The target is a UBC core domain-containing protein.

Target sequence: MEWHHSRTLQGNQFTIQTNFENRIYSLYIECGPNYPQTPPILKFNNKCNLPCVNQGNGRVDNLNLLKNWKETTTIEHLLTAIKQEMVANKGLKQPPEDAYY

Starting nanobody sequence: QVQLQESGGGLVQAGGSLRLSCAASGSISSIKTMGWYRQAPGKEREFVAGILSDGFTLYADSVKGRFTISRDNDTVYLQMNSLKPEDTAVYYCAASHDFLAFGPDEMDYWGQGTQVTVSS

Computed backbone of the complex, before any changes:
Amino acid sequence: MEWHHSRTLQGNQFTIQTNFENRIYSLYIECGPNYPQTPPILKFNNKCNLPCVNQGNGRVDNLNLLKNWKETTTIEHLLTAIKQEMVANKGLKQPPEDAYY
Amino acid sequence: QVQLQESGGGLVQAGGSLRLSCAASGSISSIKTMGWYRQAPGKEREFVAGILSDGFTLYADSVKGRFTISRDNDTVYLQMNSLKPEDTAVYYCAASHDFLAFGPDEMDYWGQGTQVTVSS
């Protein structure tokens, strides 16, 4: 179960995919012009029920690494933390697989 | 192939400390993640602490502030302070080639486990 990404080279924007609950989830990542001094924006395209994900818009908001951002935090650290949340919450019911934000 | 050997388990009174060690050998240059897992009787094996090859660490909420994972070359340590009876379990060292492998079913290599028993 690895993150796979297709990369767009505009504004350090890219999309990464992972398996969760036997489905493929797509996560959009945007590193703004002040990155890494400011955190990136991470947003699920698929509706994804996790504590760290805002259920109204798909933003990964409630993640300690983002709330306590350090310039040394990497995208790999963020993906690792999200994956740990997925493993810890594997029993949560997920929205329909064709539901998007 | 990678071999993992844990040491440092034992019996300790509540409030005490133990330091676990995990020596890794074999084809270890491509290991991205090493970590500690534990399994209490009748429970599923659960993540305790992990360390990435760049030194980044993660902890389960139940051990934050009490346990510290660290790495010195090919050996990973788990310093366990302020131990509680709830920490009683067999502790396993694990390693993976994938930095996103944290579930027990996702780890590539396992040690044999070391018993930690915390008496009240």
């Amino acid at each position: 179960m690895e993150w796979h990404h297709s990369r767009t080279l505009q504004g350090n924007q890219f999309t990464i995919q992972t398996n969760f609950e036997n489905r493929i989830y797509s996560l959009y990542i945007e590193c703004g012009p002040n990155y890494p001094q400011t955190p990136p924006i991470l947003k699920f395209n698929n509706k994804c029920n996790l504590p760290c994900v805002n259920q109204g818009n798909g933003r990964v908001d409630n993640l300690n690494l983002l709330k306590n951002w350090k310039e040394t935090t990497t995208i790999e650290h963020l993906l690792t933390a999200i994956k740990q949340e997925m493993v810890a919450n594997k029993g949560l019911k997920q929205p329909p697989e064709d539901a998007y934000y | 192939q990678v071999q993992l050997q844990e040491s440092g388990g034992g019996l300790v009174q509540a409030g005490g400390s133990l330091r676990l060690s995990c020596a890794a050998s074999g084809s270890i240059s491509s290991i991205k993640t090493m970590g500690w897992y534990r399994q209490a009787p009748g429970k599923e094996r659960e993540f305790v602490a992990g360390i990435l090859s760049d030194g980044f660490t993660l902890y389960a909420d139940s051990v934050k502030g009490r346990f510290t994972i660290s790495r010195d070359n090919d050996t990973v340590y788990l310093q366990m302070n302020s131990l509680k009876p709830e920490d009683t379990a067999v502790y396993y060292c694990a390693a993976s080639h994938d930095f996103l492998a944290f579930g027990p079913d996702e780890m590539d290599y396992w040690g044999q486990g070391t018993q930690v028993t915390v008496s009240s």

Structures and outcomes here are computed rather than measured, with each effect drawn from a comparison of predicted interfaces.

Does D54E+F56L+G103D tend to improve or spoil predicted binding? It tends to spoil it. In the starting binder, CDR2 residue D54 hydrogen-bonds to target H77, F56 rests against target L65 and H77, and CDR3 residue G103 grazes target V87. The variant cannot be placed reliably on the target, and no single substitution can be blamed. The starting design remains the incumbent.

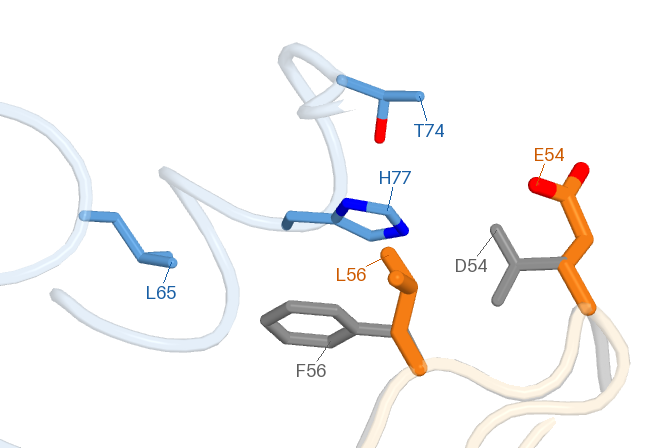
D54E+F56L overlaid on the earlier pose, with old side chains gray, new ones orange, and target L65, T74 and H77 blue. Each close-up shows one of several predicted models, with close polar atoms joined by dashes; the text follows the consensus of the predictions, so the two can differ.

Would E106M make the nanobody bind any differently from the incumbent? Yes, it is predicted to bind more weakly. Binder E106, in CDR3, touches target M1 and forms a salt bridge with target K83. The variant's pose is uncertain, but methionine is uncharged, so losing that bridge is a likely cause.

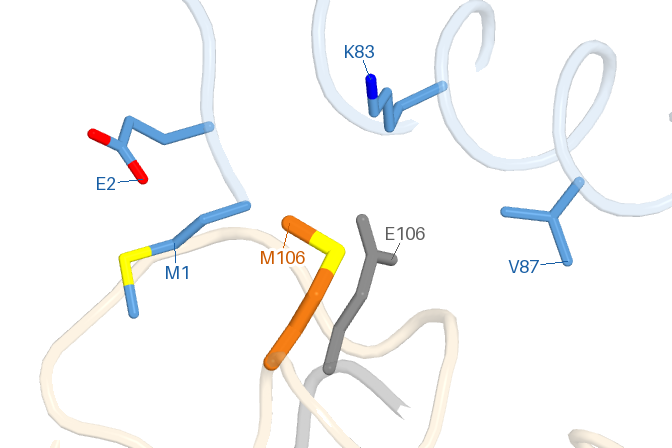
E106M beside target M1, E2, K83 and V87.

Is the F56L+D98S+F99M variant a stronger binder in the model? No, it is a weaker one. Serine removes a negative charge near target E2, but two rings also go: binder F56, against target L65 and H77, and binder F99, against target E76. Lost aromatic packing may outweigh any relief of repulsion, though no dependable pose confirms this.

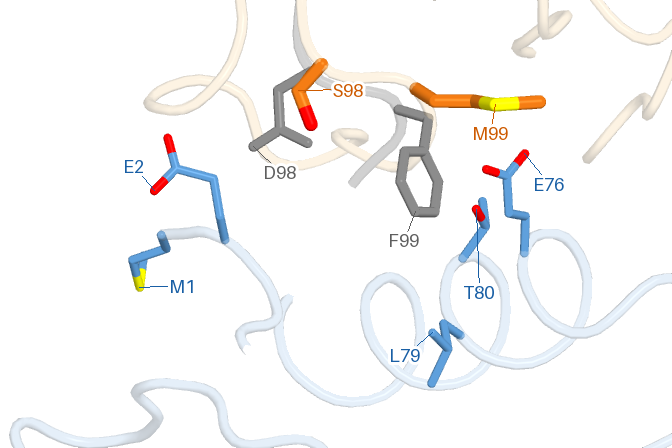
D98S+F99M overlaid on the earlier pose, near target E2, E76 and T80.

What happens to predicted affinity when F56T+L100I+G103E is introduced? It falls. Binder L100 nestles among target W3, L79, T80 and K83, where isoleucine, branching closer to the backbone, might fit less well. The variant also removes the F56 ring and adds a charge near target V87. Its placement is unresolved, and these effects cannot be separated here.

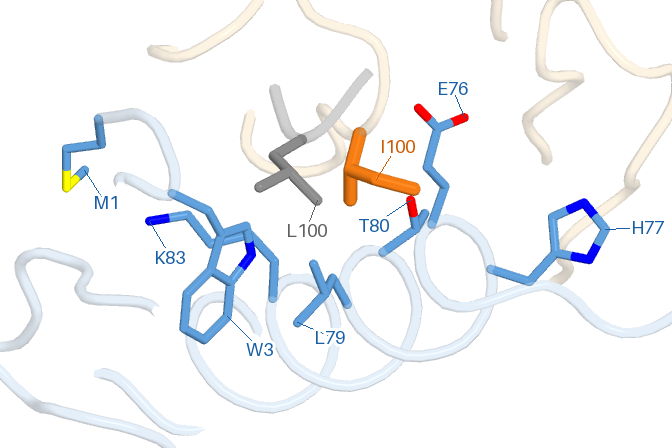
L100I overlaid on the earlier pose, among target W3, L79, T80 and K83.

Would D54K+L100V+G103Y hurt how this binder sticks to the target? Yes, it is predicted to hurt. Lysine reverses the charge of the residue bonded to target H77, valine shortens the side chain reaching target W3 and L79, and tyrosine adds bulk near target V87. Any could contribute, and the new contacts are uncertain.

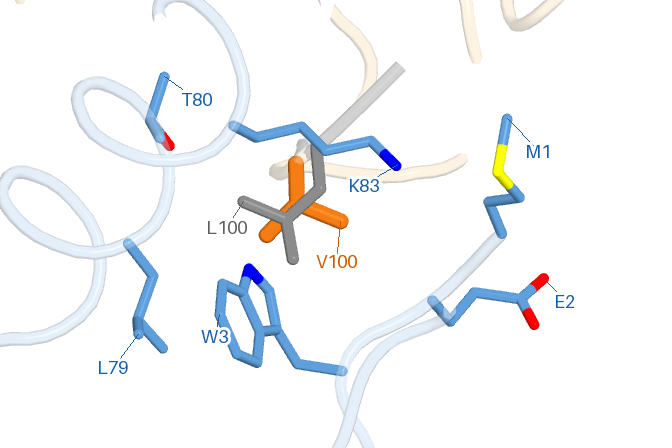
L100V overlaid on the earlier pose, among target W3, L79, T80 and K83.

Is modelled binding worse or better with D98R? Worse. Binder D98 lies near the like-charged target E2, so a positive residue looks attractive on paper. Yet the arginine variant finds no reliable pose, and the original contacts do not explain the loss.

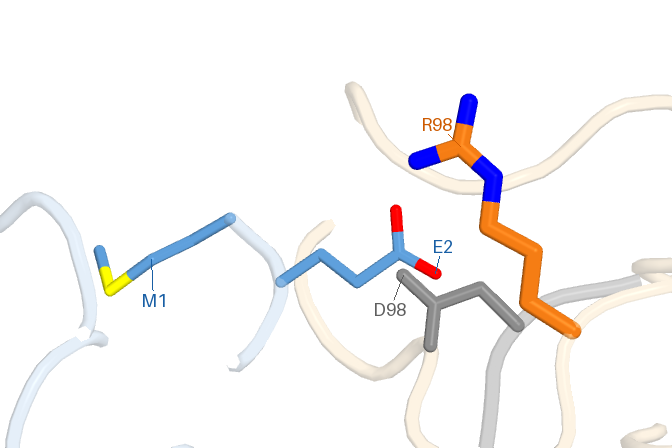
D98R beside target M1 and E2.

Does the L52F substitution tend to improve or spoil computed binding? It tends to spoil it. Binder L52, in CDR2, only brushes target H77 and T80. A larger ring may crowd this spot or disturb the loop, although the variant's structure is too uncertain to tell.

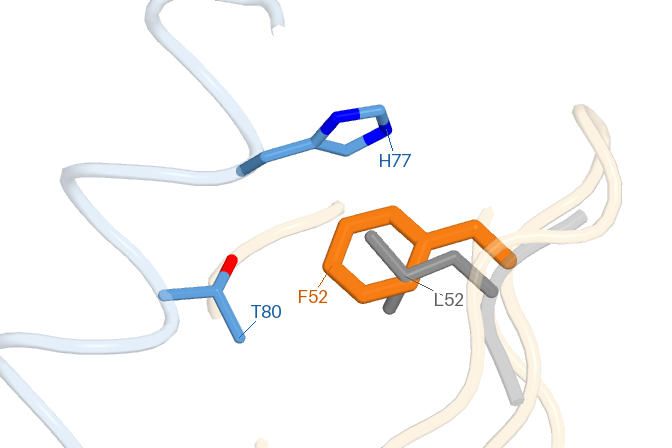
L52F beside target H77 and T80.

Would D98Y+L100Y+E106T bind any differently from the incumbent? Yes, more weakly, by prediction. Tyrosine at 98 removes the charge near target E2, but a second tyrosine must fit where leucine met target W3 and L79, and threonine cannot keep the salt bridge to target K83. Without a trustworthy pose, crowding and lost charge pairing remain possibilities.

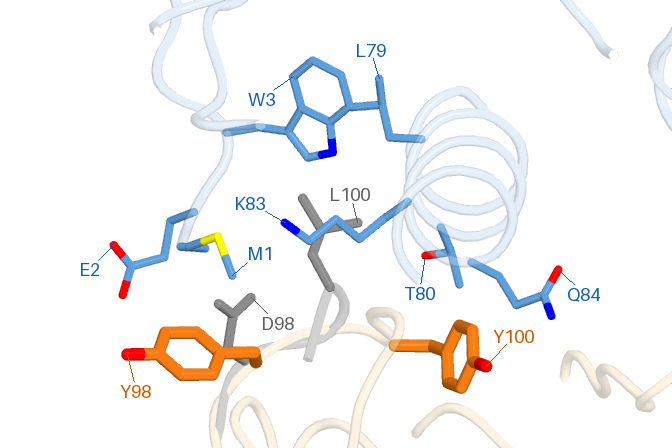
D98Y+L100Y overlaid on the earlier pose, near target E2, W3, L79 and K83.

Is the G103E variant predicted to be a stronger binder? Yes, stronger, and it becomes the incumbent. Where glycine scarcely reached target V87, glutamate lies against it and forms a salt bridge with target K90, which probably drives the gain. Binder Y59 and L100 gain backbone hydrogen bonds to target Q84 and K83 respectively, and binder F102 meets K83 too. In exchange, binder E44 loses its bridge to target K90, F47 leaves target Q84, and F99 loses its backbone bond to target T80. Since G103E helps alone, the earlier F56T+L100I+G103E loss likely involves one or both of its companions.

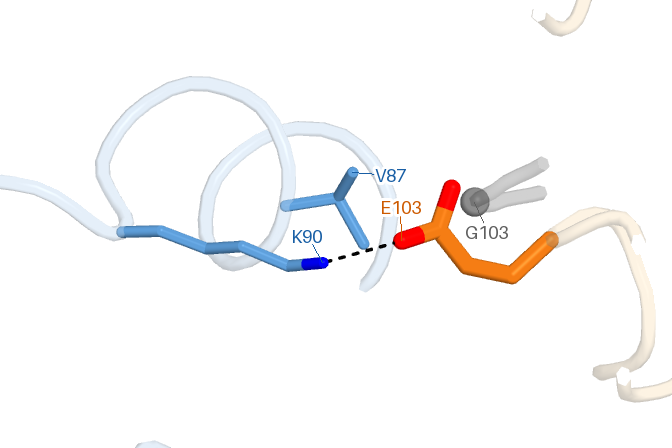
G103E beside target V87 and K90.

What happens to expected affinity with F56L+F99R+E103V? It falls sharply. Valine cannot keep the new bridge to target K90, arginine replaces a ring lying on target E76 and L79, and leucine offers less surface to target L65 and H77. No reliable pose emerges, plausibly because three contact points change together.

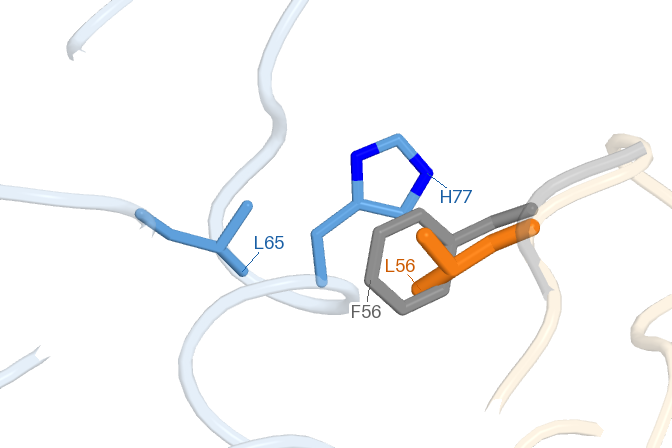
F56L beside target L65 and H77.

Would S53R+F102I+M107Q hurt how the binder sticks? No, it is predicted to help, and all three substitutions are carried forward. Binder I102 keeps phenylalanine's contacts with target K83 and Q84 but not V87, while binder F56 gains target T80. Positions 53 and 107 make no lasting target contact before or after. The smaller residue may let the interface settle, but its contribution is not isolated.

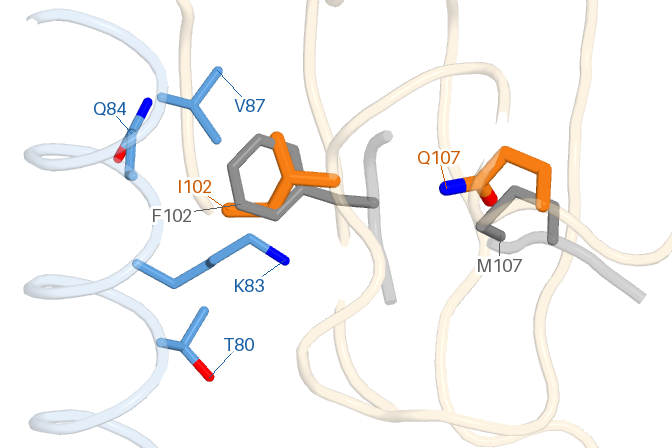
F102I+M107Q, with target T80, K83, Q84 and V87.

Is predicted binding worse or better with D54S+F56Y+L100W? Much worse. Serine shortens the hydrogen-bond partner of target H77, tyrosine adds a hydroxyl to the ring against target L65, H77 and T80, and tryptophan needs far more room than leucine beside target W3 and L79. Crowding is plausible, but the variant cannot be positioned with confidence.

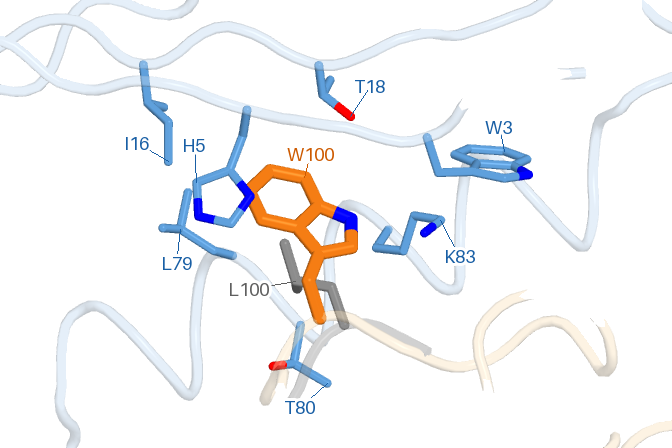
L100W among target W3, L79, T80 and K83.

Does S30G+T33I+L58V tend to improve or spoil modelled binding? It tends to improve it, making this the incumbent. Binder V58 touches target T80 and Q84 as leucine did, and CDR1 positions 30 and 33 have no stable target contact either way. Binder F47 regains target Q84 and F99 recovers its backbone bond to target T80, while I102 leaves target Q84. This suggests a subtle repacking that cannot be assigned to one substitution.

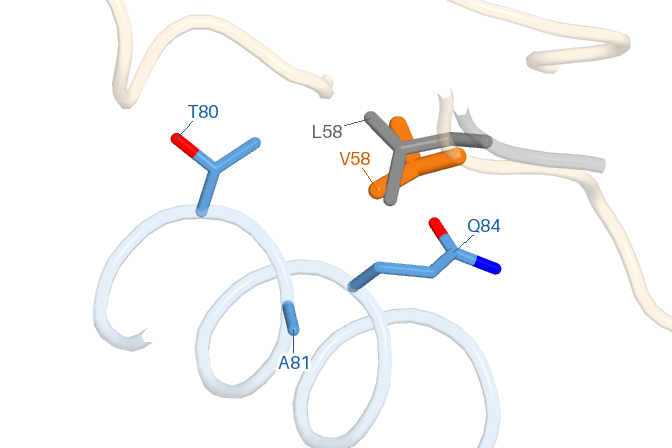
L58V beside target T80, A81 and Q84.

Would V58F+F99D+E103W change how the nanobody binds? Yes, it is predicted to bind far more weakly. Binder F58 still meets target T80 and Q84. D99 keeps the backbone bond but trades packing against target W3, E76 and L79 for a salt bridge to target R7. W103 spreads over target N19, F20, K83, M86 and V87, giving up the K90 bridge. The pose shifts, and binder L100 loses target W3 while F56 loses target T80. The new contacts apparently fail to make up for the old.

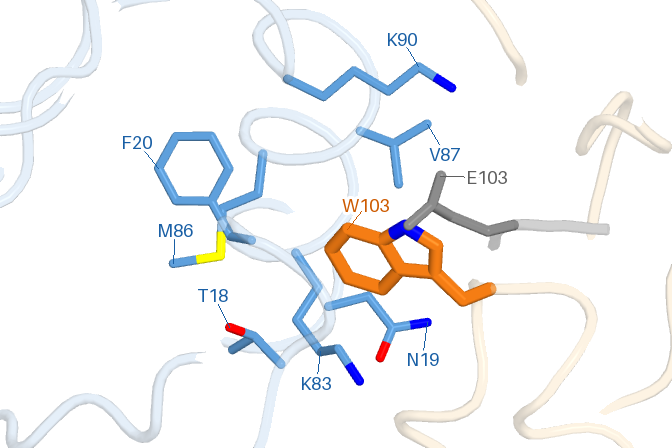
E103W among target N19, F20, K83, M86, V87 and K90.

Is the F56A+Y59L+E106W variant expected to be a stronger binder? No, it is a much weaker one. Alanine strips away the ring against target L65, H77 and T80, and tryptophan forfeits the bridge to target K83. Binder Y59 makes a backbone hydrogen bond with target Q84, which leucine could in principle retain, but there is no dependable pose to check.

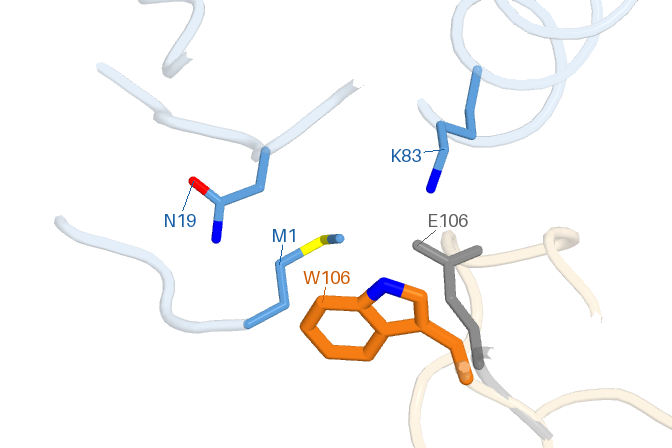
E106W overlaid on the earlier pose, near target M1, N19 and K83.

What happens to computed affinity when L52E+Y59H+F99I is introduced? It drops steeply. Binder E52 gains a hydrogen bond to target T80, but H59 loses the backbone bond to target Q84. I99 retains only target E76, giving up W3, L79 and the backbone bond to T80. One added polar contact seems a poor exchange for these losses.

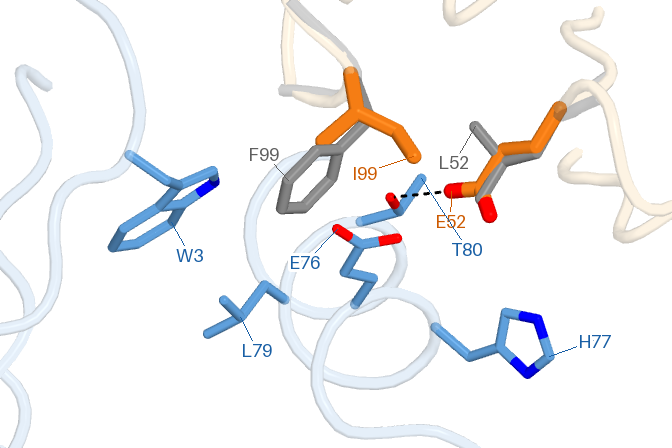
L52E+F99I near target W3, E76, H77, L79 and T80.

Would G30S+V58R+I102T hurt the binder's hold on the target? Yes, it is predicted to hurt greatly. Binder R58 lies against target T80 and A81 and hydrogen-bonds to Q84, but T102 only skims target K83 and V87, where isoleucine packed. Binder F47 loses target Q84, F99 loses its backbone bond to target T80, and position 30 still makes no stable contact. Bulk at 58, polarity at 102, or both may loosen the fit.

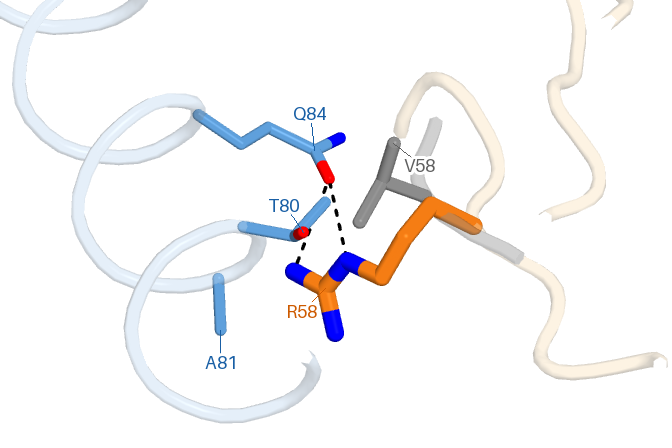
V58R beside target T80, A81 and Q84.

The best design overall carries S30G+T33I+S53R+L58V+F102I+G103E+M107Q. Its interface is confidently modelled, and it is predicted to bind far better than the starting nanobody.

Final sequence: QVQLQESGGGLVQAGGSLRLSCAASGSISGIKIMGWYRQAPGKEREFVAGILRDGFTVYADSVKGRFTISRDNDTVYLQMNSLKPEDTAVYYCAASHDFLAIEPDEQDYWGQGTQVTVSS

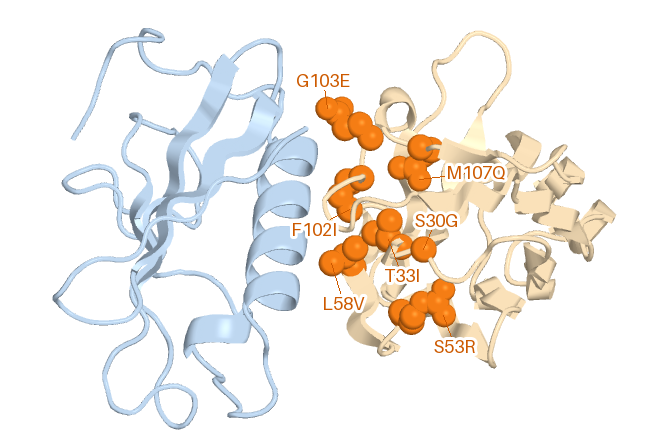
The final complex, with the target pale blue, the binder pale orange and the substituted side chains as orange spheres.

Against this target, the predictions favor a hydrophobic center flanked by acidic side chains. Binder F56 covers target L65, H77 and T80, while binder F99 and L100 share target W3 and L79. Every variant replacing one of these three fares worse, though always alongside other substitutions. Glutamates at binder 103 and 106, paired with target K90 and K83, have the clearest support, since each is tested by a lone substitution.

More tentatively, the predictions favor binder D54 beside target H77, compact hydrophobic residues at 58 and 102, and a fit that keeps binder F47 and Y59 in contact with target Q84. They disfavor phenylalanine at 52, arginine at 98, and new bulk or polar contacts that come at the cost of the central packing or either salt bridge.